Biochemist: The target is a DUF3077 domain-containing protein from Pseudomonas: MELRPRRETGLFSLSPGTDAEALMANASEDLLSISVIACDLADDLHGSRRSVALALSRMADGVRLMVEGMLDHIEVRSVKAKP

The starting antibody Fv, numbered sequentially along each chain: VH: EVKLVESGGGLVAPGGSLKLSCAASGFDFDDHLMSWVRQTPEKRLEWVAYILLTEDATYYPDTVKGRFTISRDNAKNTLYLQMSSLKSEDTAIYYCIRHASRSDYWGQGTTLTVSS VL: DVLMTQTPLSLPVSLGDQASISCRSSQTVVVSEDYTPFEWYLQKPGQSPKLLIYRASNRASGVPDRFSGSGSGTDFTLKISRVEAEDLGVYYCFQFLHFPMTFGGGTKLEIK

Structural biologist: Structures and outcomes alike are computed, not measured, with each effect drawn from comparing predicted interfaces.

Biochemist: Take VH Leu53 to Ile, VH Ser101 to Arg and VL Tyr35 to Phe. Leu53 lies against target Cys39, Leu54 and Arg58; the other two hydrogen-bond to target Asp40. Would you expect destabilisation?

Structural biologist: Yes, the complex is likely destabilised. Arg101 pairs with target Asp44, but both bonds to Asp40 go, as does the backbone bond from position 53 to Arg58. Those losses may outweigh the gain.

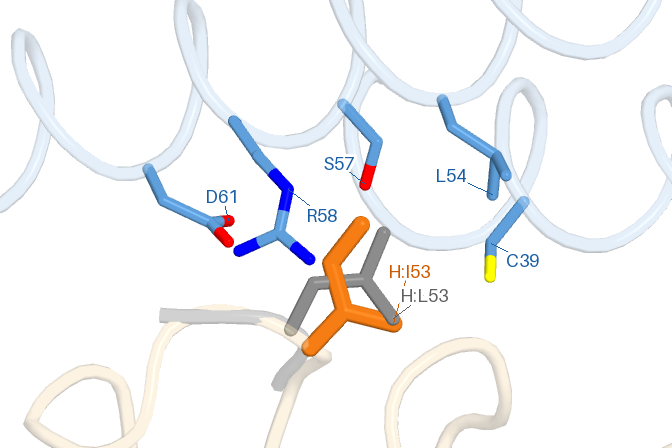
VH Leu53 to Ile near target Cys39, Leu54 and Arg58, with the old side chain gray, the new orange and the target blue. Dashes in these pictures mark polar contacts in a single prediction; the text goes by what most predictions agree on, which may be fewer bonds.

Biochemist: Would VH Leu52 to Gln, Thr54 to Lys and Asp56 to Asn mature affinity? Leu52 touches target Leu32 and Asp61, Thr54 hydrogen-bonds to Asp61, and Asp56 meets Leu65.

Structural biologist: No, predicted affinity erodes. Gln52 bonds to target Ser35 and Ser57 but leaves Leu32, and Lys54 finds no lasting partner. Loosening the hold on Asp61 probably contributes.

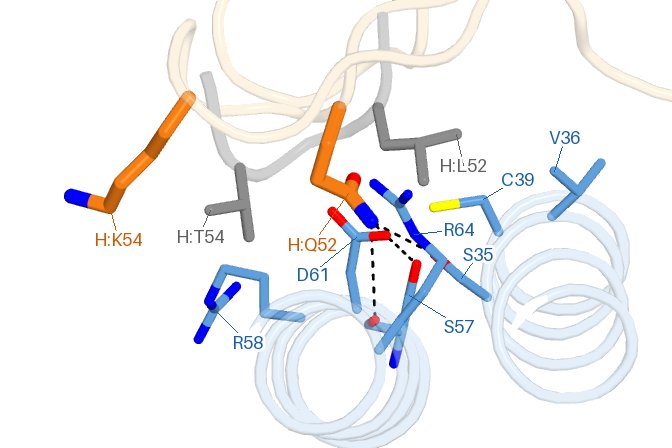
VH Leu52 to Gln and Thr54 to Lys near target Ser35, Ser57 and Asp61.

Biochemist: Would a mutant with VH Leu33 to Met, Tyr59 to Asp and Ser101 to Val outcompete the running best? The originals contact target Val36, Leu32 and Asp40, respectively.

Structural biologist: No, it would plausibly lose badly. No reliable binding mode emerges, so there are no contacts to interpret, though a carboxylate would be a poor partner for Leu32.

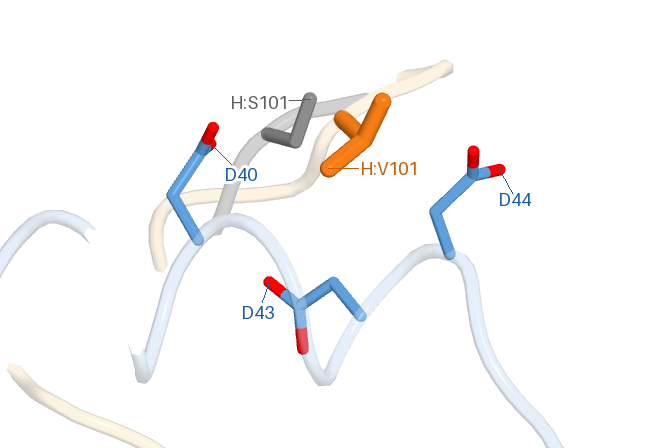
VH Ser101 to Val near target Asp40, Asp43 and Asp44.

Biochemist: What's the binding outcome of VH Arg102 to Ile with VL Tyr35 to His? Arg102 salt-bridges target Asp44; Tyr35 touches target Ile37 and bonds to Asp40.

Structural biologist: No meaningful shift is predicted, so the starting design stays. Ile102 packs against target Asp43 and Asp44, while His35 keeps the Asp40 bond. New packing may offset the lost salt bridge.

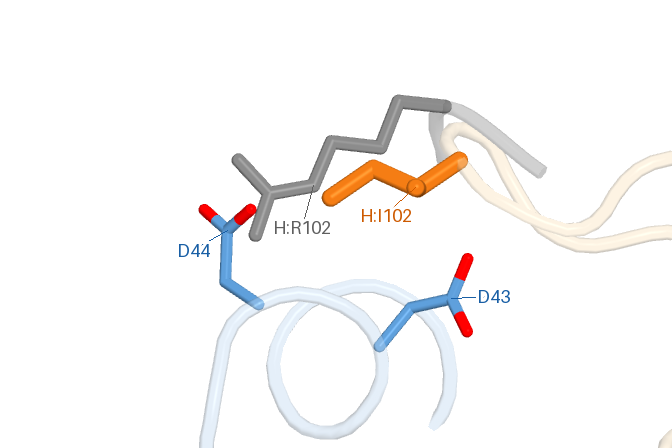
VH Arg102 to Ile beside target Asp43 and Asp44.

Biochemist: Would VH Ala57 to Thr, VH Tyr59 to Arg and VL Phe99 to Arg destabilise the complex? Ala57 touches target Asp61; both rings meet target Leu32, and Phe99 also Ser33 and Val36.

Structural biologist: Yes, likely severely. The antibody docks differently, with both arginines pairing with target Asp40. Charges presumably suit the greasy Leu32 patch less than rings do.

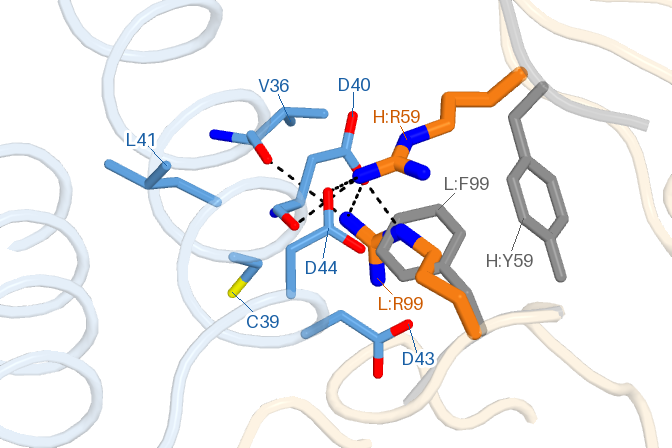
VL Phe99 to Arg and VH Tyr59 to Arg, superposed near target Val36, Asp40 and Asp43.

Biochemist: Are VH Leu52 to Phe, VH Leu53 to Asn and VL Leu97 to Phe affinity-maturing? The VH leucines cover target Leu32, Cys39, Leu54, Arg58 and Asp61; Leu97's backbone bonds to target Ser33.

Structural biologist: No, predicted affinity erodes sharply, and the docking is uncertain. Polar Asn53 may fit the Cys39 and Leu54 surface poorly, but the three effects can't be separated.

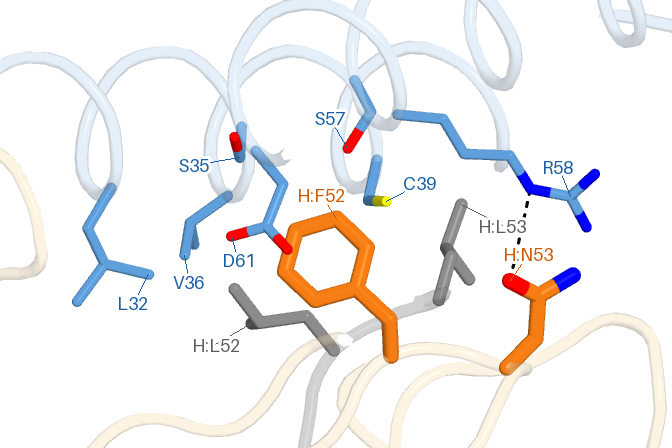
VH Leu52 to Phe and Leu53 to Asn near target Leu32, Cys39 and Asp61.

Biochemist: Would VH His32 to Tyr with Ser101 to Gly outcompete the running best? His32 grazes target Cys39 and Arg50; Ser101 packs and backbone-bonds at target Asp40.

Structural biologist: Yes, plausibly, and both mutations carry forward. Tyr32 remains peripheral, Gly101 keeps the backbone bond, and VL Tyr35 and Arg55 add contacts with Asp40. Removing the side chain may let them settle closer.

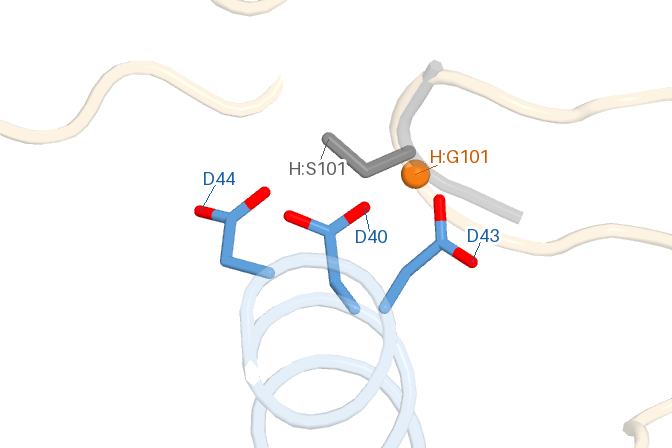
VH Ser101 to Gly near target Asp40, Asp43 and Asp44.

Biochemist: What's the outcome of VH Asp31 to Gln, Leu53 to Tyr and Gly101 to Phe? Asp31 salt-bridges target Arg58, Leu53 packs against it, and Gly101 bonds to target Asp40.

Structural biologist: A large predicted reduction, with no dependable pose. A charge pair is removed, and two bulky rings may crowd the interface.

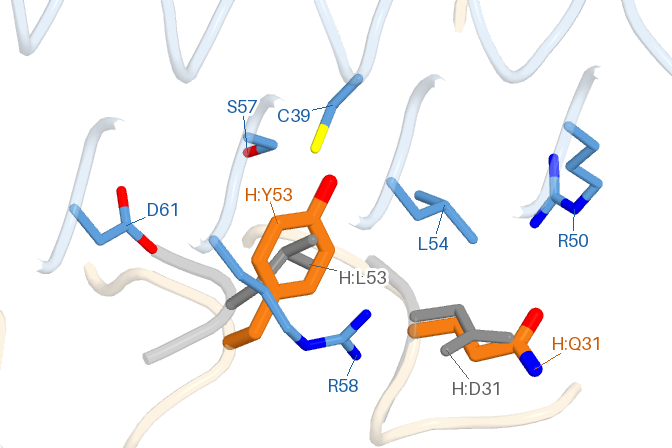
VH Leu53 to Tyr and Asp31 to Gln, superposed near target Cys39, Leu54 and Arg58.

Biochemist: Would VH Ala57 to Ile, VH Gly101 to Phe and VL Tyr35 to Met be destabilising? Ala57 touches target Asp61; the others hydrogen-bond to target Asp40.

Structural biologist: Yes, likely greatly, and the complex has no clear arrangement. Phe101 is again a suspect, and methionine cannot replace the tyrosine hydroxyl.

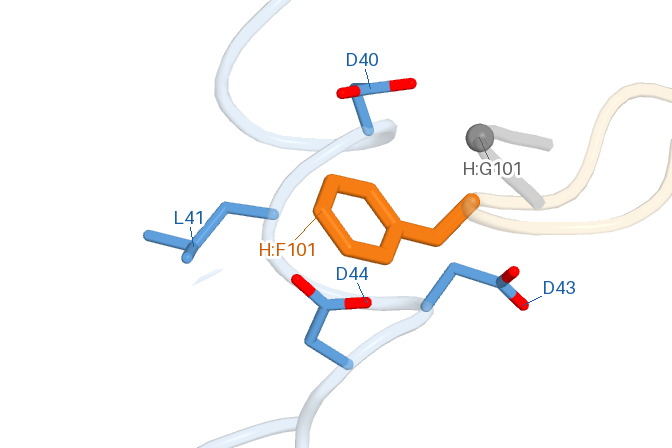
VH Gly101 to Phe, superposed near target Asp40, Asp43 and Asp44.

Biochemist: Would VH Asp30 to Glu, VH Leu53 to Arg and VL Phe99 to Tyr mature affinity? Both VH residues contact target Arg58; Phe99 touches target Glu29, Leu32, Ser33 and Val36.

Structural biologist: No, modelled affinity erodes. Both VH positions lose Arg58, VH Asp31 switches to target Arg50, and Tyr99 leaves Ser33 and Val36. Arg53 may repel the like-charged Arg58.

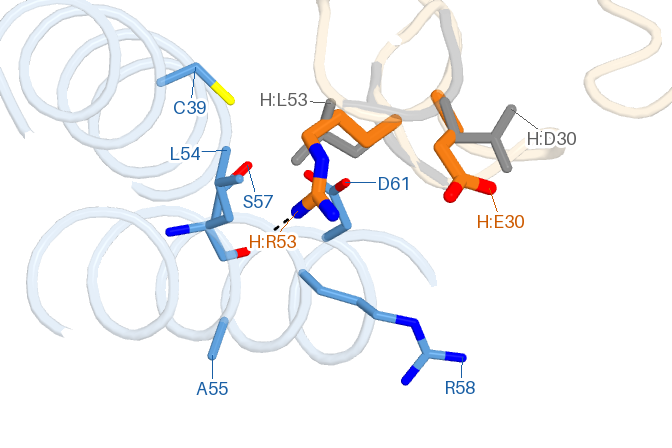
VH Leu53 to Arg and Asp30 to Glu near target Cys39, Leu54 and Arg58.

Biochemist: Could VL Tyr35 to Phe, Arg55 to Ile and Phe96 to Gly beat the running best? All three contact target Asp40, with Arg55 salt-bridging it and Asp44.

Structural biologist: No, they would plausibly lose heavily. No convincing pose forms, probably because the acidic patch loses a countercharge, a hydroxyl and a packing ring together.

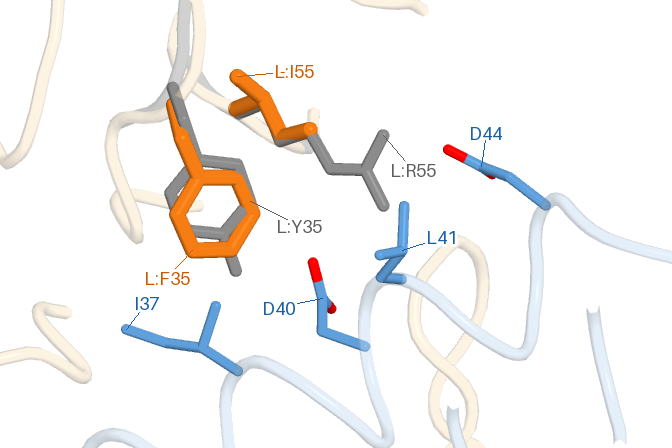
VL Tyr35 to Phe and Arg55 to Ile, superposed near target Ile37, Asp40 and Asp44.

Biochemist: What's the outcome of VH Asp31 to Glu, Leu33 to Gln and Asp56 to Glu? Asp31 pairs with target Arg58, Leu33 touches target Val36 and Cys39, and Asp56 skims target Leu65.

Structural biologist: A predicted improvement, giving a new running best. Glu31 pairs with target Arg50 instead, Gln33 hydrogen-bonds to target Ser35 and Ser57, and Glu56 packs on Leu65. An amide suiting those serines may help, as may the longer acids' reach.

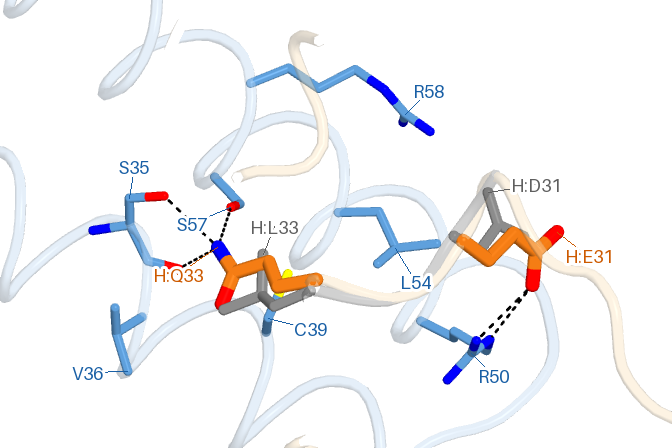
VH Leu33 to Gln and Asp31 to Glu near target Ser35, Arg50 and Ser57.

Biochemist: Would VH Tyr32 to His, VH Ala57 to Ser and VL Pro37 to Ala destabilise the complex? Ala57 touches target Asp61 and Leu65; the others make little or no contact.

Structural biologist: Yes, likely by a lot. Ser57 bonds to Asp61 but leaves Leu65, and VH Gln33 loses target Ser35. The contacts don't readily explain so large a drop.

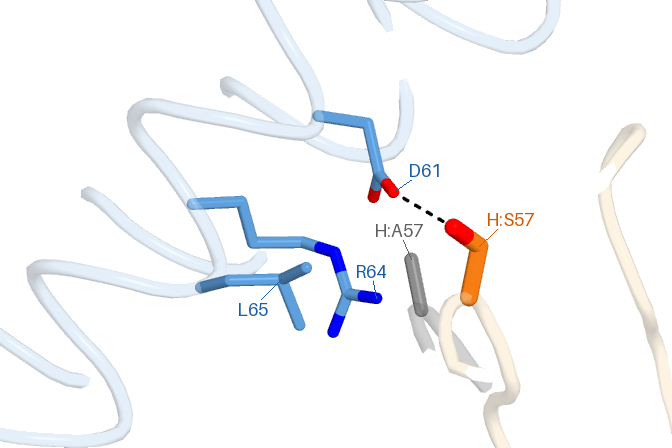
VH Ala57 to Ser near target Asp61, Arg64 and Leu65.

Biochemist: Are VH Tyr32 to Val, Thr58 to Gly and Ala100 to Asp affinity-maturing? Thr58's backbone bonds to target Arg64; the others just brush target Asp43 and its surroundings.

Structural biologist: No, computed affinity falls steeply. The pose changes, Val32 and Gly58 make no stable contact, and Asp100 merely grazes target Ser51. The target's aspartates may repel the added acid.

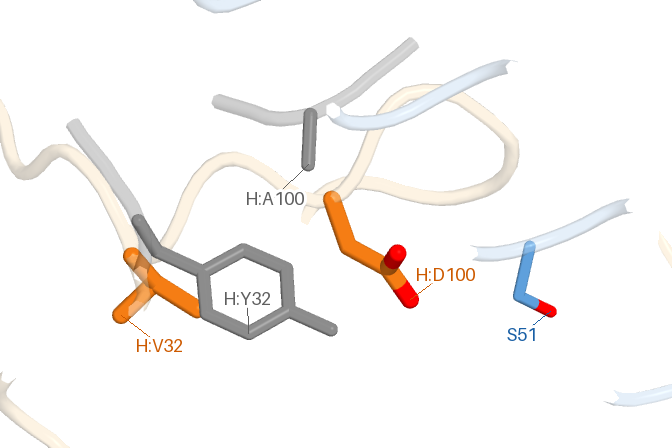
VH Ala100 to Asp and Tyr32 to Val, superposed with target Ser51.

Biochemist: Would VH Tyr59 to Trp, Ala100 to His and Gly101 to Arg outcompete the running best? Tyr59 rests on target Leu32; the other two sit by target Asp40.

Structural biologist: No, they would plausibly trail far behind, with no trustworthy docking. All three add bulk, which may outweigh any attraction between arginine and the acidic patch.

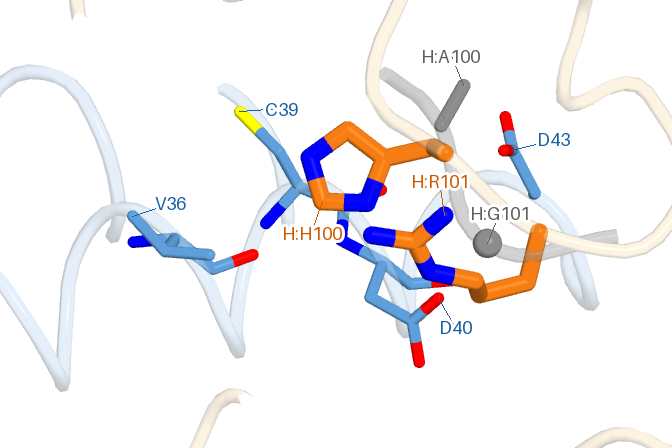
VH Gly101 to Arg and Ala100 to His near target Cys39, Asp40 and Asp43.

Biochemist: What's the outcome of VH Leu52 to Phe, Thr54 to Ile and Ala57 to Asn? All touch target Asp61, with Leu52 also on Leu32 and Ala57 on Leu65.

Structural biologist: An improvement is predicted, and all three are kept. Phe52 adds target Ser35 and Val36, Ile54 adds target Arg58 while retaining the backbone bond to Asp61, and Asn57 bonds to target Asp61 and Arg64. Broader packing and the amide's bonds probably combine. Phe52's earlier setback may therefore reflect its companions or background.

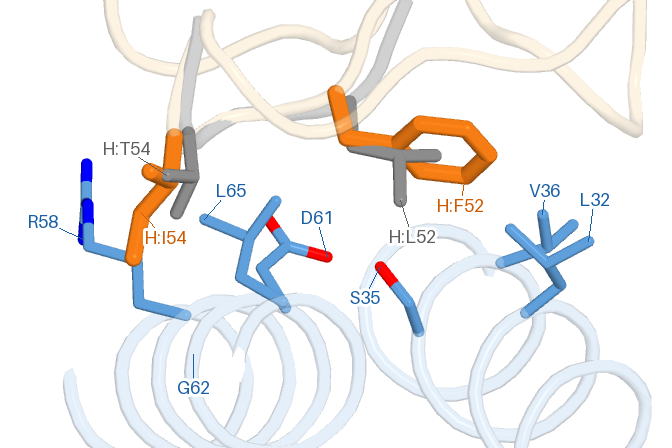
VH Leu52 to Phe and Thr54 to Ile near target Leu32, Val36, Arg58 and Asp61.

Biochemist: Would VH Leu53 to Val, VL Arg55 to Tyr and VL Leu97 to Phe be destabilising? Leu53 covers target Cys39, Leu54 and Arg58, Arg55 pairs with target Asp40 and Asp44, and Leu97 bonds to target Ser33.

Structural biologist: Yes, likely strongly. Val53 loses contact, and Tyr55 offers a hydrogen bond to Asp40 in place of the salt bridges. Phe97's new packing on target Ile37 apparently can't compensate.

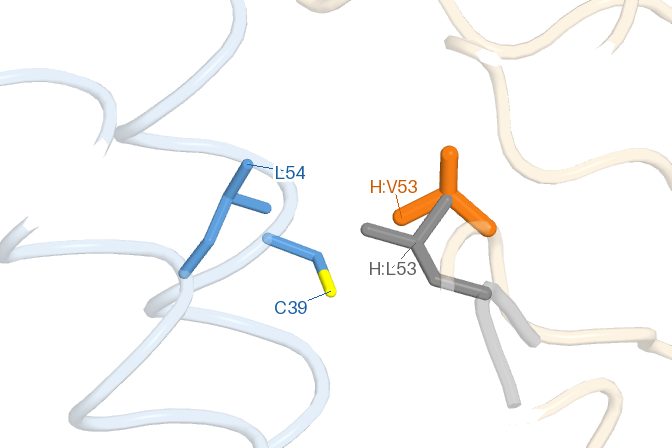
VH Leu53 to Val, superposed near target Cys39 and Leu54.

Biochemist: Would VH Glu31 to Asp, Leu53 to Lys and Tyr59 to Asn mature affinity? Glu31 pairs with target Arg50, Leu53 packs on target Cys39, Leu54 and Arg58, and Tyr59 on target Leu32.

Structural biologist: No, predicted affinity erodes markedly, and no pose is credible. Making two hydrophobic contacts polar is a plausible cause.

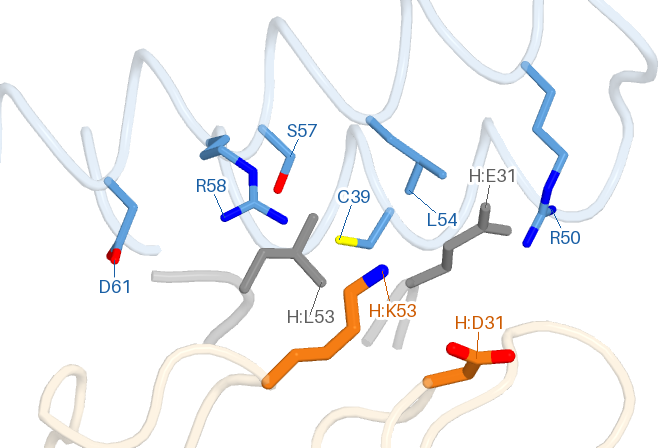
VH Leu53 to Lys and Glu31 to Asp near target Arg50, Leu54 and Arg58.

Biochemist: Which design is best overall?

Structural biologist: The one carrying VH Glu31, Tyr32, Gln33, Phe52, Ile54, Glu56, Asn57 and Gly101, with VL unchanged. Its modelled interface is confident and far better than the start: VH: EVKLVESGGGLVAPGGSLKLSCAASGFDFDEYQMSWVRQTPEKRLEWVAYIFLIEENTYYPDTVKGRFTISRDNAKNTLYLQMSSLKSEDTAIYYCIRHAGRSDYWGQGTTLTVSS VL: DVLMTQTPLSLPVSLGDQASISCRSSQTVVVSEDYTPFEWYLQKPGQSPKLLIYRASNRASGVPDRFSGSGSGTDFTLKISRVEAEDLGVYYCFQFLHFPMTFGGGTKLEIK

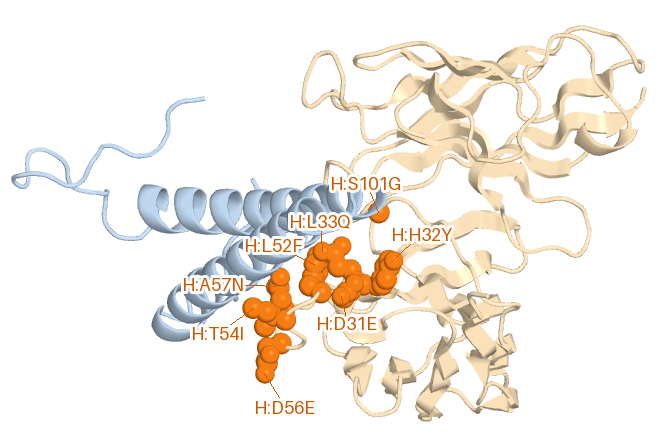
The final complex, with the target pale blue, the binder pale orange and the changed side chains as orange spheres.

Biochemist: What does this target want from a binder?

Structural biologist: The predictions favour aromatic rings at VH 52, VH 59, VL 96 and VL 99 over the target's helical Leu32 and Val36 patch, and leucine at VH 53 against target Cys39, Leu54 and Arg58. They favour amides at VH 33 for target Ser35 and Ser57, and at VH 57 for target Asp61 and Arg64, with VH Ile54 packing alongside. Target Arg50 suits glutamate at VH 31. The acidic Asp40 and Asp44 patch suits VL Arg55, a hydrogen-bond donor at VL 35 and glycine at VH 101, while the charge on VH Arg102 looks more negotiable.

They disfavour bulk at VH 100 and 101, charges on the Leu32 patch, and replacing VH Leu53, VH Tyr59 or VL Arg55. Mutations always come in groups here, so each single-position preference remains an inference.